The target was GAR1, a subunit of the H/ACA ribonucleoprotein complex, from Methanohalophilus: MKRLGTVSSIDGQGKLVIRAAEGLTSGSLKDLPRIGSVVMDQKVKRIGKVSSVIGPVSSPYVVVKVAKSVSFSELKACVNQKLYVK

The starting binder was a nanobody, numbered here sequentially along its chain: QVQLQESGGGLVQAGGSLRLSCAASGNTFSSYDFGWYRQAPGKERELVASINTNGRTLYADSVKGRFTISRDNAKNTVYLQMNSLKPEDTAVYYCAAAKPGPLPNSVFIMSADQYWGQGTQVTVSS

Modelled complex:
Amino acid sequence: MKRLGTVSSIDGQGKLVIRAAEGLTSGSLKDLPRIGSVVMDQKVKRIGKVSSVIGPVSSPYVVVKVAKSVSFSELKACVNQKLYVK
Amino acid sequence: QVQLQESGGGLVQAGGSLRLSCAASGNTFSSYDFGWYRQAPGKERELVASINTNGRTLYADSVKGRFTISRDNAKNTVYLQMNSLKPEDTAVYYCAAAKPGPLPNSVFIMSADQYWGQGTQVTVSS
Repeated sequence: MKRLGTVSSIDGQGKLVIRAAEGLTSGSLKDLPRIGSVVMDQKVKRIGKVSSVIGPVSSPYVVVKVAKSVSFSELKACVNQKLYVK
Repeated sequence: QVQLQESGGGLVQAGGSLRLSCAASGNTFSSYDFGWYRQAPGKERELVASINTNGRTLYADSVKGRFTISRDNAKNTVYLQMNSLKPEDTAVYYCAAAKPGPLPNSVFIMSADQYWGQGTQVTVSS
């Protein structure tokens, strides 16, 4: 389980915007999280899947489409929390 | 829906230049971000350059200073000017379009909902 980064916000579509962890990438697409990767919290609860990656390449942001099983209160609790990828 | 058609690929000697064009059809060109990607034989598809609706750009390190992405909203066309070409630039080049991401003035690297062109071959001989 690899650290993805810290949730910075929830967008207008209810997706999580994550500031990628330091060292996650050096500008190669191979180092970036893949679209569709399963995203989990510290307790290994499934939060959603990676839906997009946006620049800059050296410090990317990751957008996560949240799983339907995640309640609204759980979604809000993710802000400022670390998330992980398998 | 947006449809993308690339042109301008071909064979060129190392050190030469090519200009790729991506014509976008549809009434919403100005509301899309665009990118150029490439895939060499045996390699994964990689981002080359992207440009957002405000003209902000992002380049892969391997092409910085040699390639320039631009957009012409009046012609519904995205360009990739490729200078100082090297044999390692040989690949199929793809134009892609995506709606802007959630962060203001960001540029996309990859998205689940990208529209893709069919690609144009660029071959750089030594």

The site centred on the target strand from Ser51 to Gly55, which formed backbone hydrogen bonds with Val107, Ile109, Met110 and Ala112 in the binder's CDR3 loop. Hydrophobic target residues flanked this strand, Leu32 and Ile35 in one patch and Val17, Tyr61 and Val63 in another. Binder CDR2 and framework residues made further contacts around target Val57 and Leu29. Nothing was tested at the bench, and all structures and effects on binding were model predictions.

The first round made L103F+M110Q in the binder. Leu103 had rested on target Val17, Ile54 and Tyr61, and Met110 on Leu32, Ile35 and Val53. Following these substitutions, the binder was predicted to bind about as strongly as before, and the starting design remained the running best. Phe103 kept Val17 and Tyr61, while Gln110 kept Ile35 and the backbone bond to Val53. Some packing was lost, including part of binder Pro102's, so the methionine's wider reach seemed dispensable.

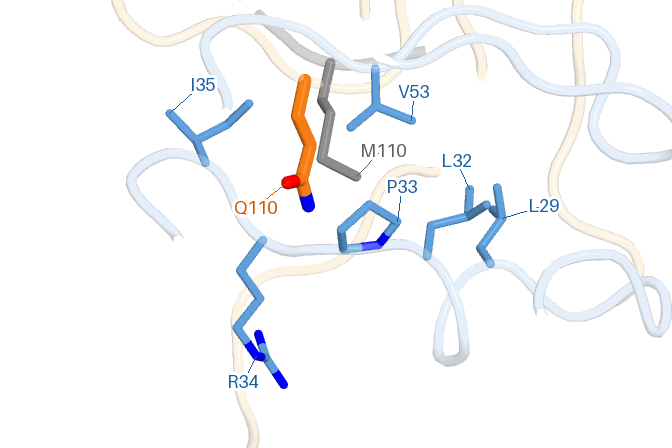
M110Q near target Leu32, Ile35 and Val53, with the old side chain gray, the new one orange and target residues blue. Dashes in these pictures mark polar contacts in a single prediction; a bond that most other predictions lack is treated as absent in the text.

Round 2 introduced I109T. Ile109 had contacted target Leu32 and Val57 and the strand from Val53 to Gly55. Once this variant was modelled, it was expected to bind more loosely. It could not be placed reliably on the target. Threonine retains the branching of isoleucine but is smaller and polar, which probably suited this hydrophobic surface poorly.

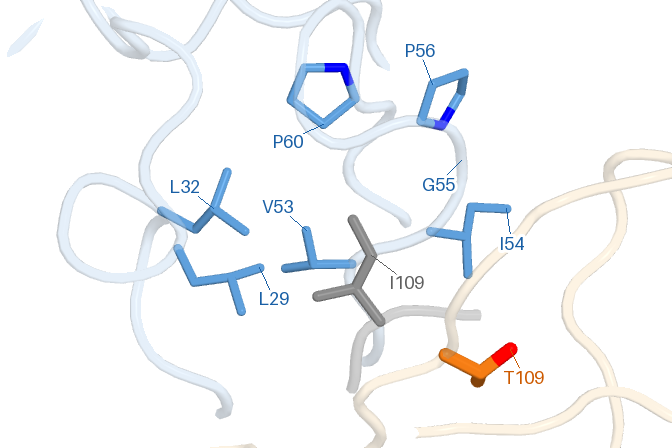
I109T beside target Leu32, Val53 and Ile54.

Round 3, L103Y+I109F, put aromatic rings in place of the leucine against target Tyr61 and the isoleucine against Leu32. With both in place, predicted binding fell. No dependable complex emerged. The rings may have been too bulky, although their effects could not be separated.

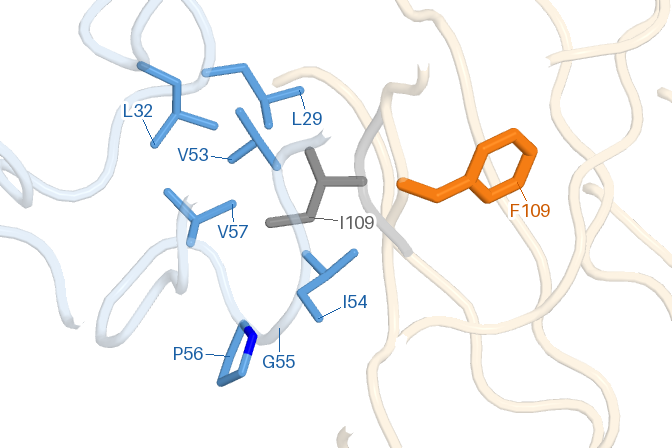
I109F among target Leu29, Leu32 and Val53.

Round 4 made L103A+S111A, shortening the leucine on target Val17 and Tyr61 and a serine that only grazed Ile35, Ser51 and Ser52. Following this pair, computed binding was weaker. The binder's position became uncertain. Loss of the leucine's packing was a plausible cause, but the missing hydroxyl may also have mattered.

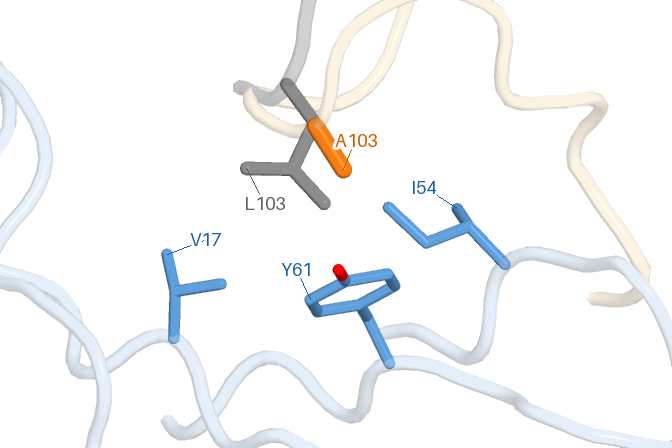
L103A facing target Val17, Ile54 and Tyr61.

Round 5 combined I109D+A112V. Ile109 had occupied the hydrophobic surface by target Val53, while Ala112 had touched Ser51 and bonded to its backbone. Once both were introduced, the binder was predicted to hold the target more loosely. No reliable arrangement was found. Burying a carboxylate is costly, and valine might also have crowded the strand.

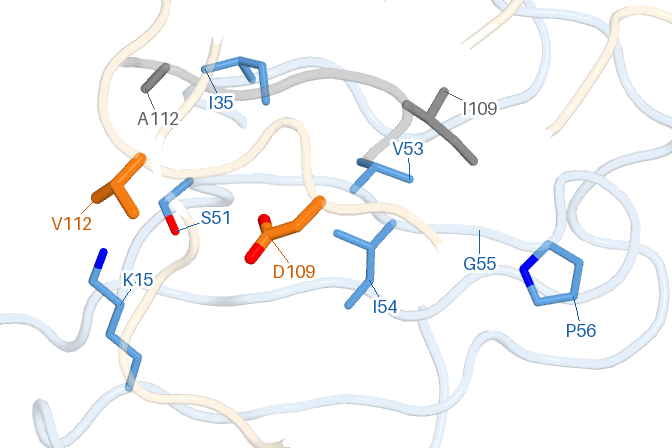
I109D+A112V laid onto the earlier design's pose, near target Ser51, Val53 and Ile54.

Round 6 tested M110A, trimming the side chain that had reached target Leu32, Ile35 and Val53. With alanine in place, predicted binding rose, and this design became the running best. Ala110 retained Ile35 and the backbone bond to Val53, and binder Glu44 gained a salt bridge to target Arg34. The smaller residue may have let the binder settle differently while preserving the strand pairing.

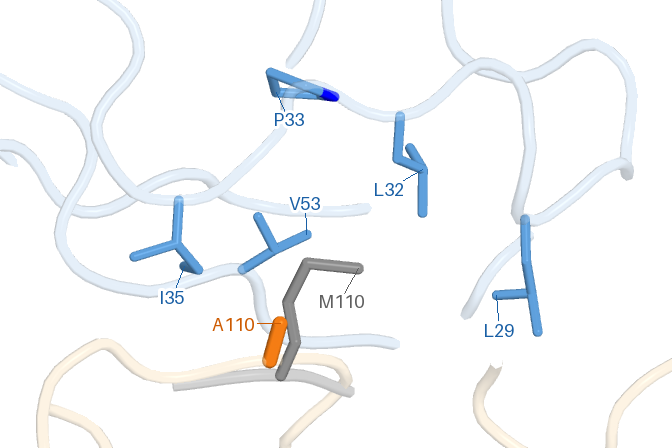
M110A beside target Leu32, Ile35 and Val53.

Round 7 made L58Q+P102S. In the running best, Leu58 of CDR2 lay on target Val57, and Pro102 on Asp11, Val17, Ile54 and Val63. Following these substitutions, the binder was expected to bind far more weakly. Its placement was no longer trustworthy. Both replaced nonpolar contacts with polar groups, and removing proline may also have loosened the loop.

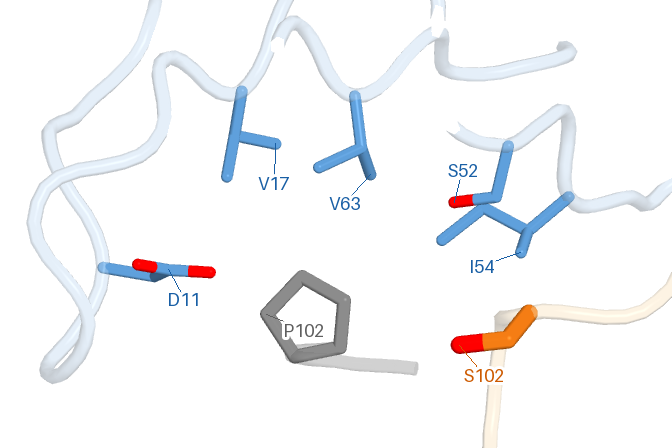
P102S laid onto the earlier design's pose, near target Asp11, Val17, Ile54 and Val63.

Round 8 introduced G101E+S111D. Gly101 had made no consistent contact, and Ser111 had only brushed target Ile35, Ser51 and Ser52. Once this pair was added, the binder was predicted to bind far more tightly, and it became the running best. Glu101 packed against target Asp11, Ile54 and Val63, while Asp111 hydrogen-bonded to Ser52. Binder Pro102 lost Val63, and Ser106 lost Ile54. The new contacts, perhaps helped by the target's net positive charge, apparently outweighed these losses and the like charges of Glu101 and Asp11. Neither substitution could be credited alone.

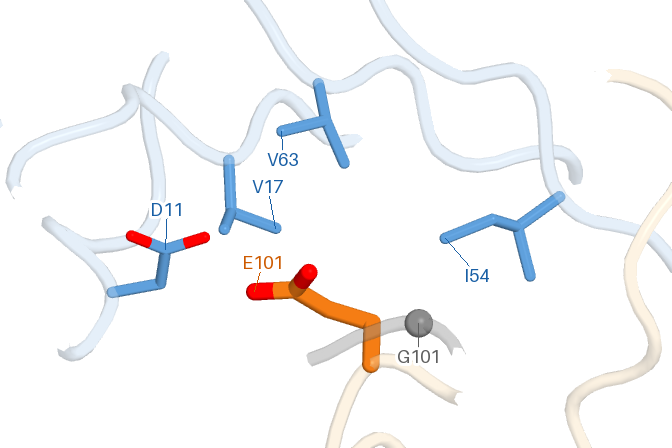
G101E among target Asp11, Val17, Ile54 and Val63.

Round 9 made V107I+I109V. Val107 had bonded through its backbone to target Gly55, and Ile109 now touched Leu29 as well as Leu32 and the strand. With this exchange in place, computed binding fell steeply. The model gave no convincing complex. Valine may have underfilled the space at 109, though the added bulk at 107 could equally have been responsible.

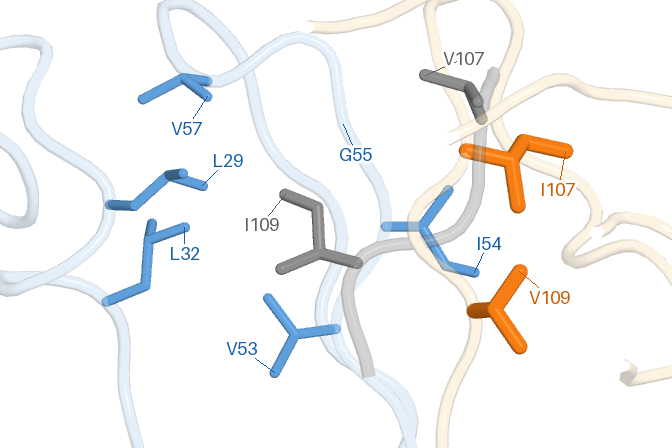
I109V+V107I laid onto the earlier design's pose, near target Leu32, Val53 and Gly55.

Round 10 tested D111Q, replacing the aspartate bonded to target Ser52. Following this substitution, predicted binding was much weaker. Gln111 still bonded to Ser52, and binder Glu101 now reached that serine too. A hydrogen bond alone therefore seemed insufficient, and the aspartate's charge or shorter length probably mattered.

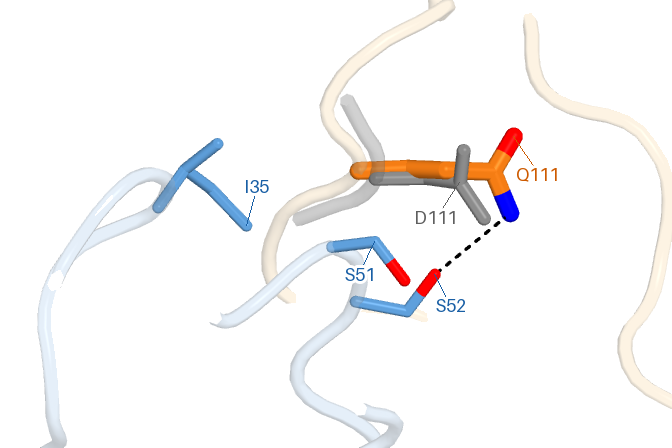
D111Q near target Ile35, Ser51 and Ser52.

Round 11 made I109L at the residue lying between target Leu29, Leu32 and the strand. Once leucine was substituted, the binder was expected to bind far more loosely. It found no well-defined position. Since leucine matches isoleucine in size and hydrophobicity, the site appeared to select for shape as well.

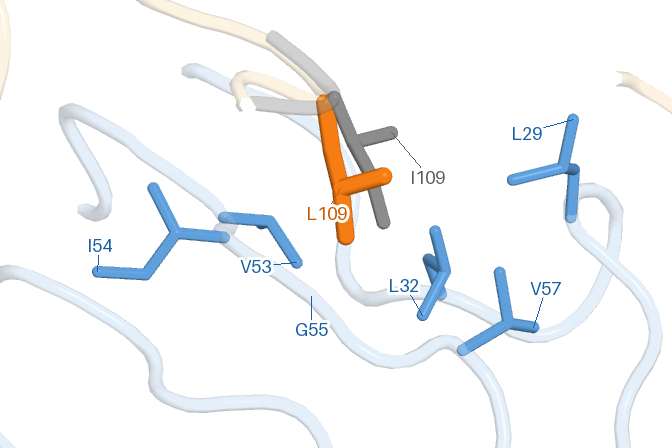
I109L among target Leu29, Leu32 and Val53.

Round 12 tested L103F alone, where leucine now touched target Val17 and Tyr61. With phenylalanine in place, predicted binding fell sharply. The ring kept both contacts and added Ile54, so the contacts did not explain the decline. Its apparent tolerance in the first round may have depended on M110Q or on the earlier loop sequence.

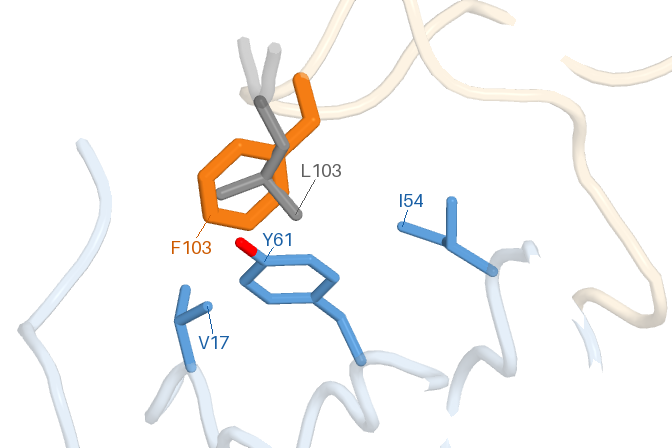
L103F against target Val17, Ile54 and Tyr61.

Round 13 combined E101D+D111K. Glu101 had lain against target Asp11, Ile54 and Val63, and Asp111 had bonded to Ser52. Following these substitutions, the binder was computed to bind far more weakly. Asp101 kept Ile54 and bonded to Ser52 but lost the others, while Lys111 merely touched Ser52. Smaller contacts shifted elsewhere, and binder Leu47 left target Leu29. Shorter reach at 101 and charge reversal at 111 were both plausible causes.

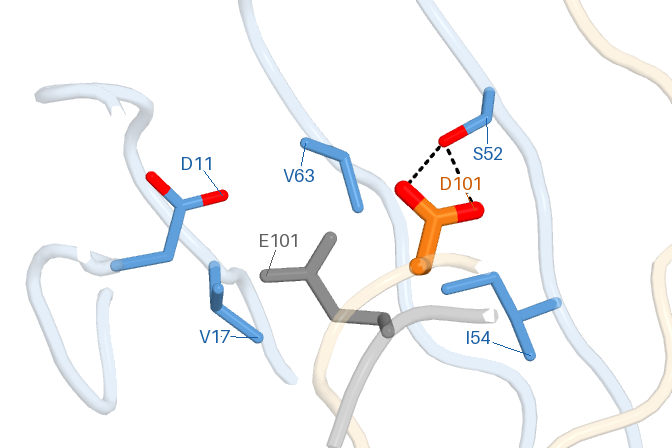
E101D near target Asp11, Ser52, Ile54 and Val63.

Round 14 isolated V107I, at the residue whose backbone bonded to target Gly55. Once this variant was modelled, it was predicted to bind much more loosely. The bond survived, but binder Leu103 lost target Tyr61, suggesting that the larger side chain disturbed the loop. This substitution alone could thus have accounted for round 9.

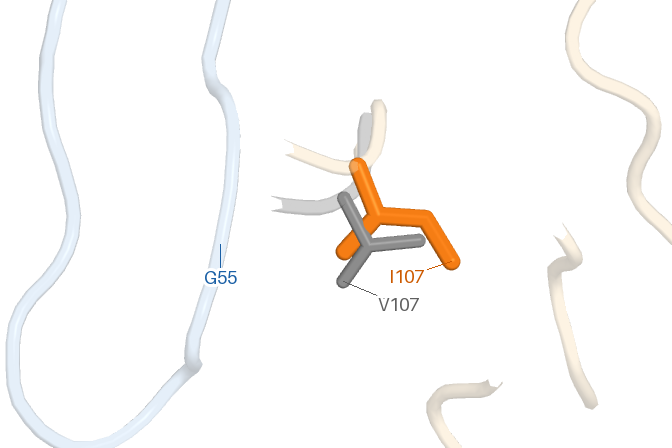
V107I beside target Gly55.

Round 15 introduced A110P. Ala110 had touched target Ile35 and bonded through its backbone to Ser52 and Val53. With proline in place, expected binding dropped steeply. No credible pose was obtained. Proline lacks an amide hydrogen and restricts the backbone, so it probably disrupted the strand pairing.

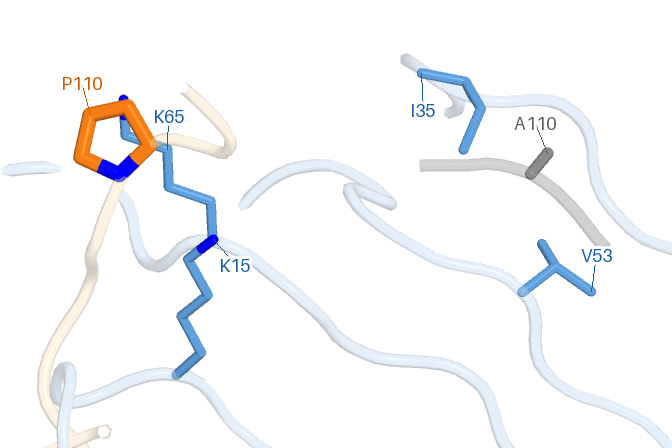
A110P laid onto the earlier design's pose, near target Ile35 and Val53.

Round 16 made S106D+A110E. Ser106 had skimmed target Ile54 and Gly55, and Ala110 had rested on Ile35. Following this pair, predicted binding was far weaker. The binder could not be positioned with confidence. Both carboxylates would have lain near hydrophobic residues, suggesting that added negative charge helped only in suitable places.

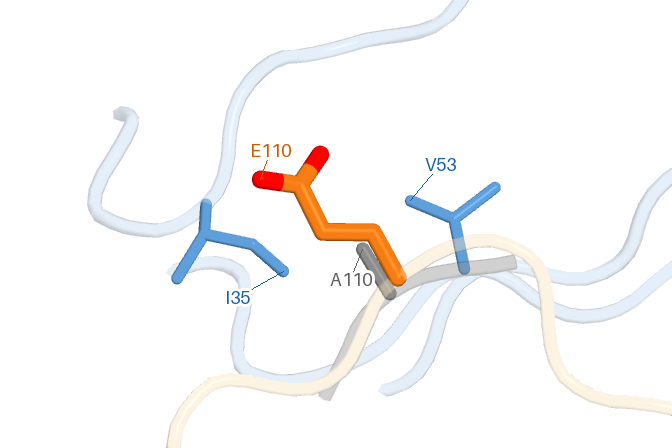
A110E beside target Ile35 and Val53.

Round 17 tested D113Q, at a residue with no persistent target contact. Once glutamine was introduced, the binder was predicted to bind far more loosely. Gln113 made no lasting contact either, so direct contacts offered no explanation. Longer-range attraction to the target, perhaps to Lys15, may have been lost.

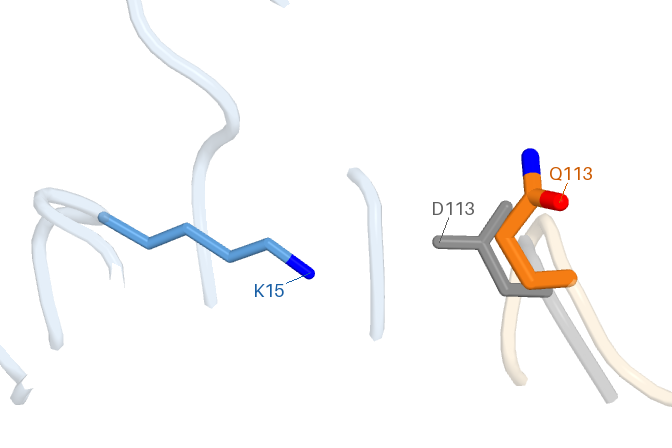
D113Q near target Lys15.

Round 18 made L103S, again replacing the leucine on target Val17 and Tyr61. With serine in place, computed binding fell greatly. The pose became unreliable, probably because a small polar residue could not cover this hydrophobic patch.

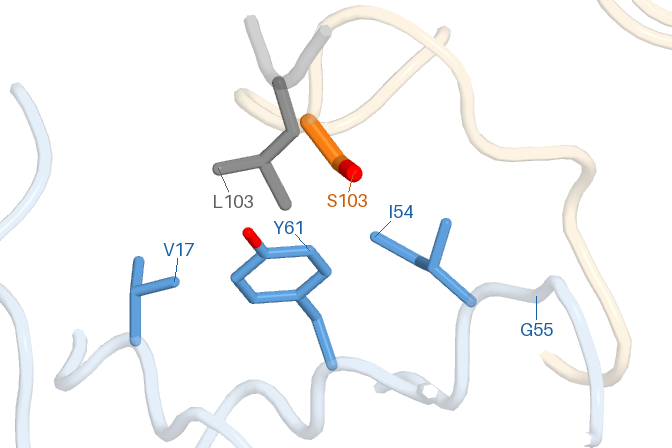
L103S facing target Val17, Ile54 and Tyr61.

Round 19 introduced F108I, where phenylalanine had made only glancing contact with target Val53. Following this substitution, the binder was predicted to bind more strongly, and it became the running best. Ile108 lightly touched Val53 and Ile54, which hardly explained the gain. A β-branched residue may have favored the extended backbone needed for strand pairing.

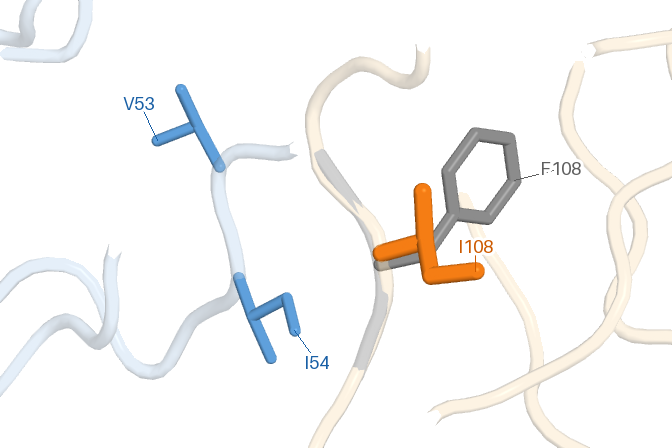
F108I beside target Val53 and Ile54.

This design, carrying G101E+F108I+M110A+S111D, was the best overall and was predicted to bind far more strongly than the starting nanobody. Its interface was modelled with confidence and included a salt bridge from binder Asp113 to target Lys15.

Its sequence was: QVQLQESGGGLVQAGGSLRLSCAASGNTFSSYDFGWYRQAPGKERELVASINTNGRTLYADSVKGRFTISRDNAKNTVYLQMNSLKPEDTAVYYCAAAKPEPLPNSVIIADADQYWGQGTQVTVSS

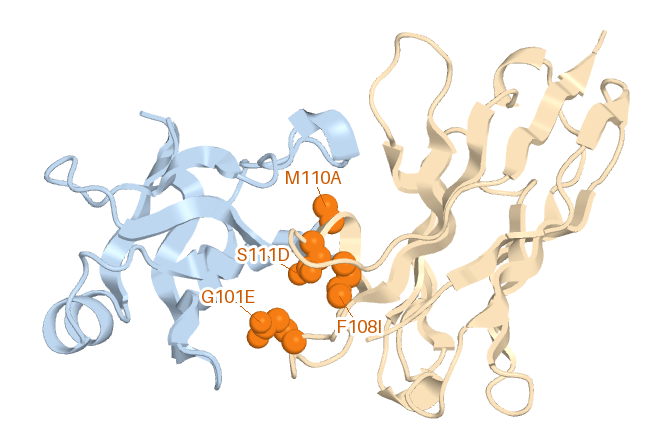
The whole final complex, with the target pale blue, the binder pale orange and side chains differing from the start as orange spheres.

Taken together, the predictions favored a CDR3 that paired with the target's Ser51 to Gly55 strand through the backbones of binder residues 107, 109, 110 and 112. They favored closely fitted aliphatic side chains, with Ile109 against target Leu29, Leu32 and Val53, Leu103 against Val17 and Tyr61, valine at 107, isoleucine at 108 and a small alanine at 110 beside Ile35. Acidic binder residues were favored at particular places: Glu101 reaching across target Ile54 and Val63, Asp111 at Ser52 and Asp113 near Lys15, with framework Glu44 meeting Arg34. The predictions argued against proline within the paired strand, polar or charged groups on the hydrophobic patches, and removal of the charge at 111 or 113. Even conservative substitutions at 103, 107 and 109 were best avoided.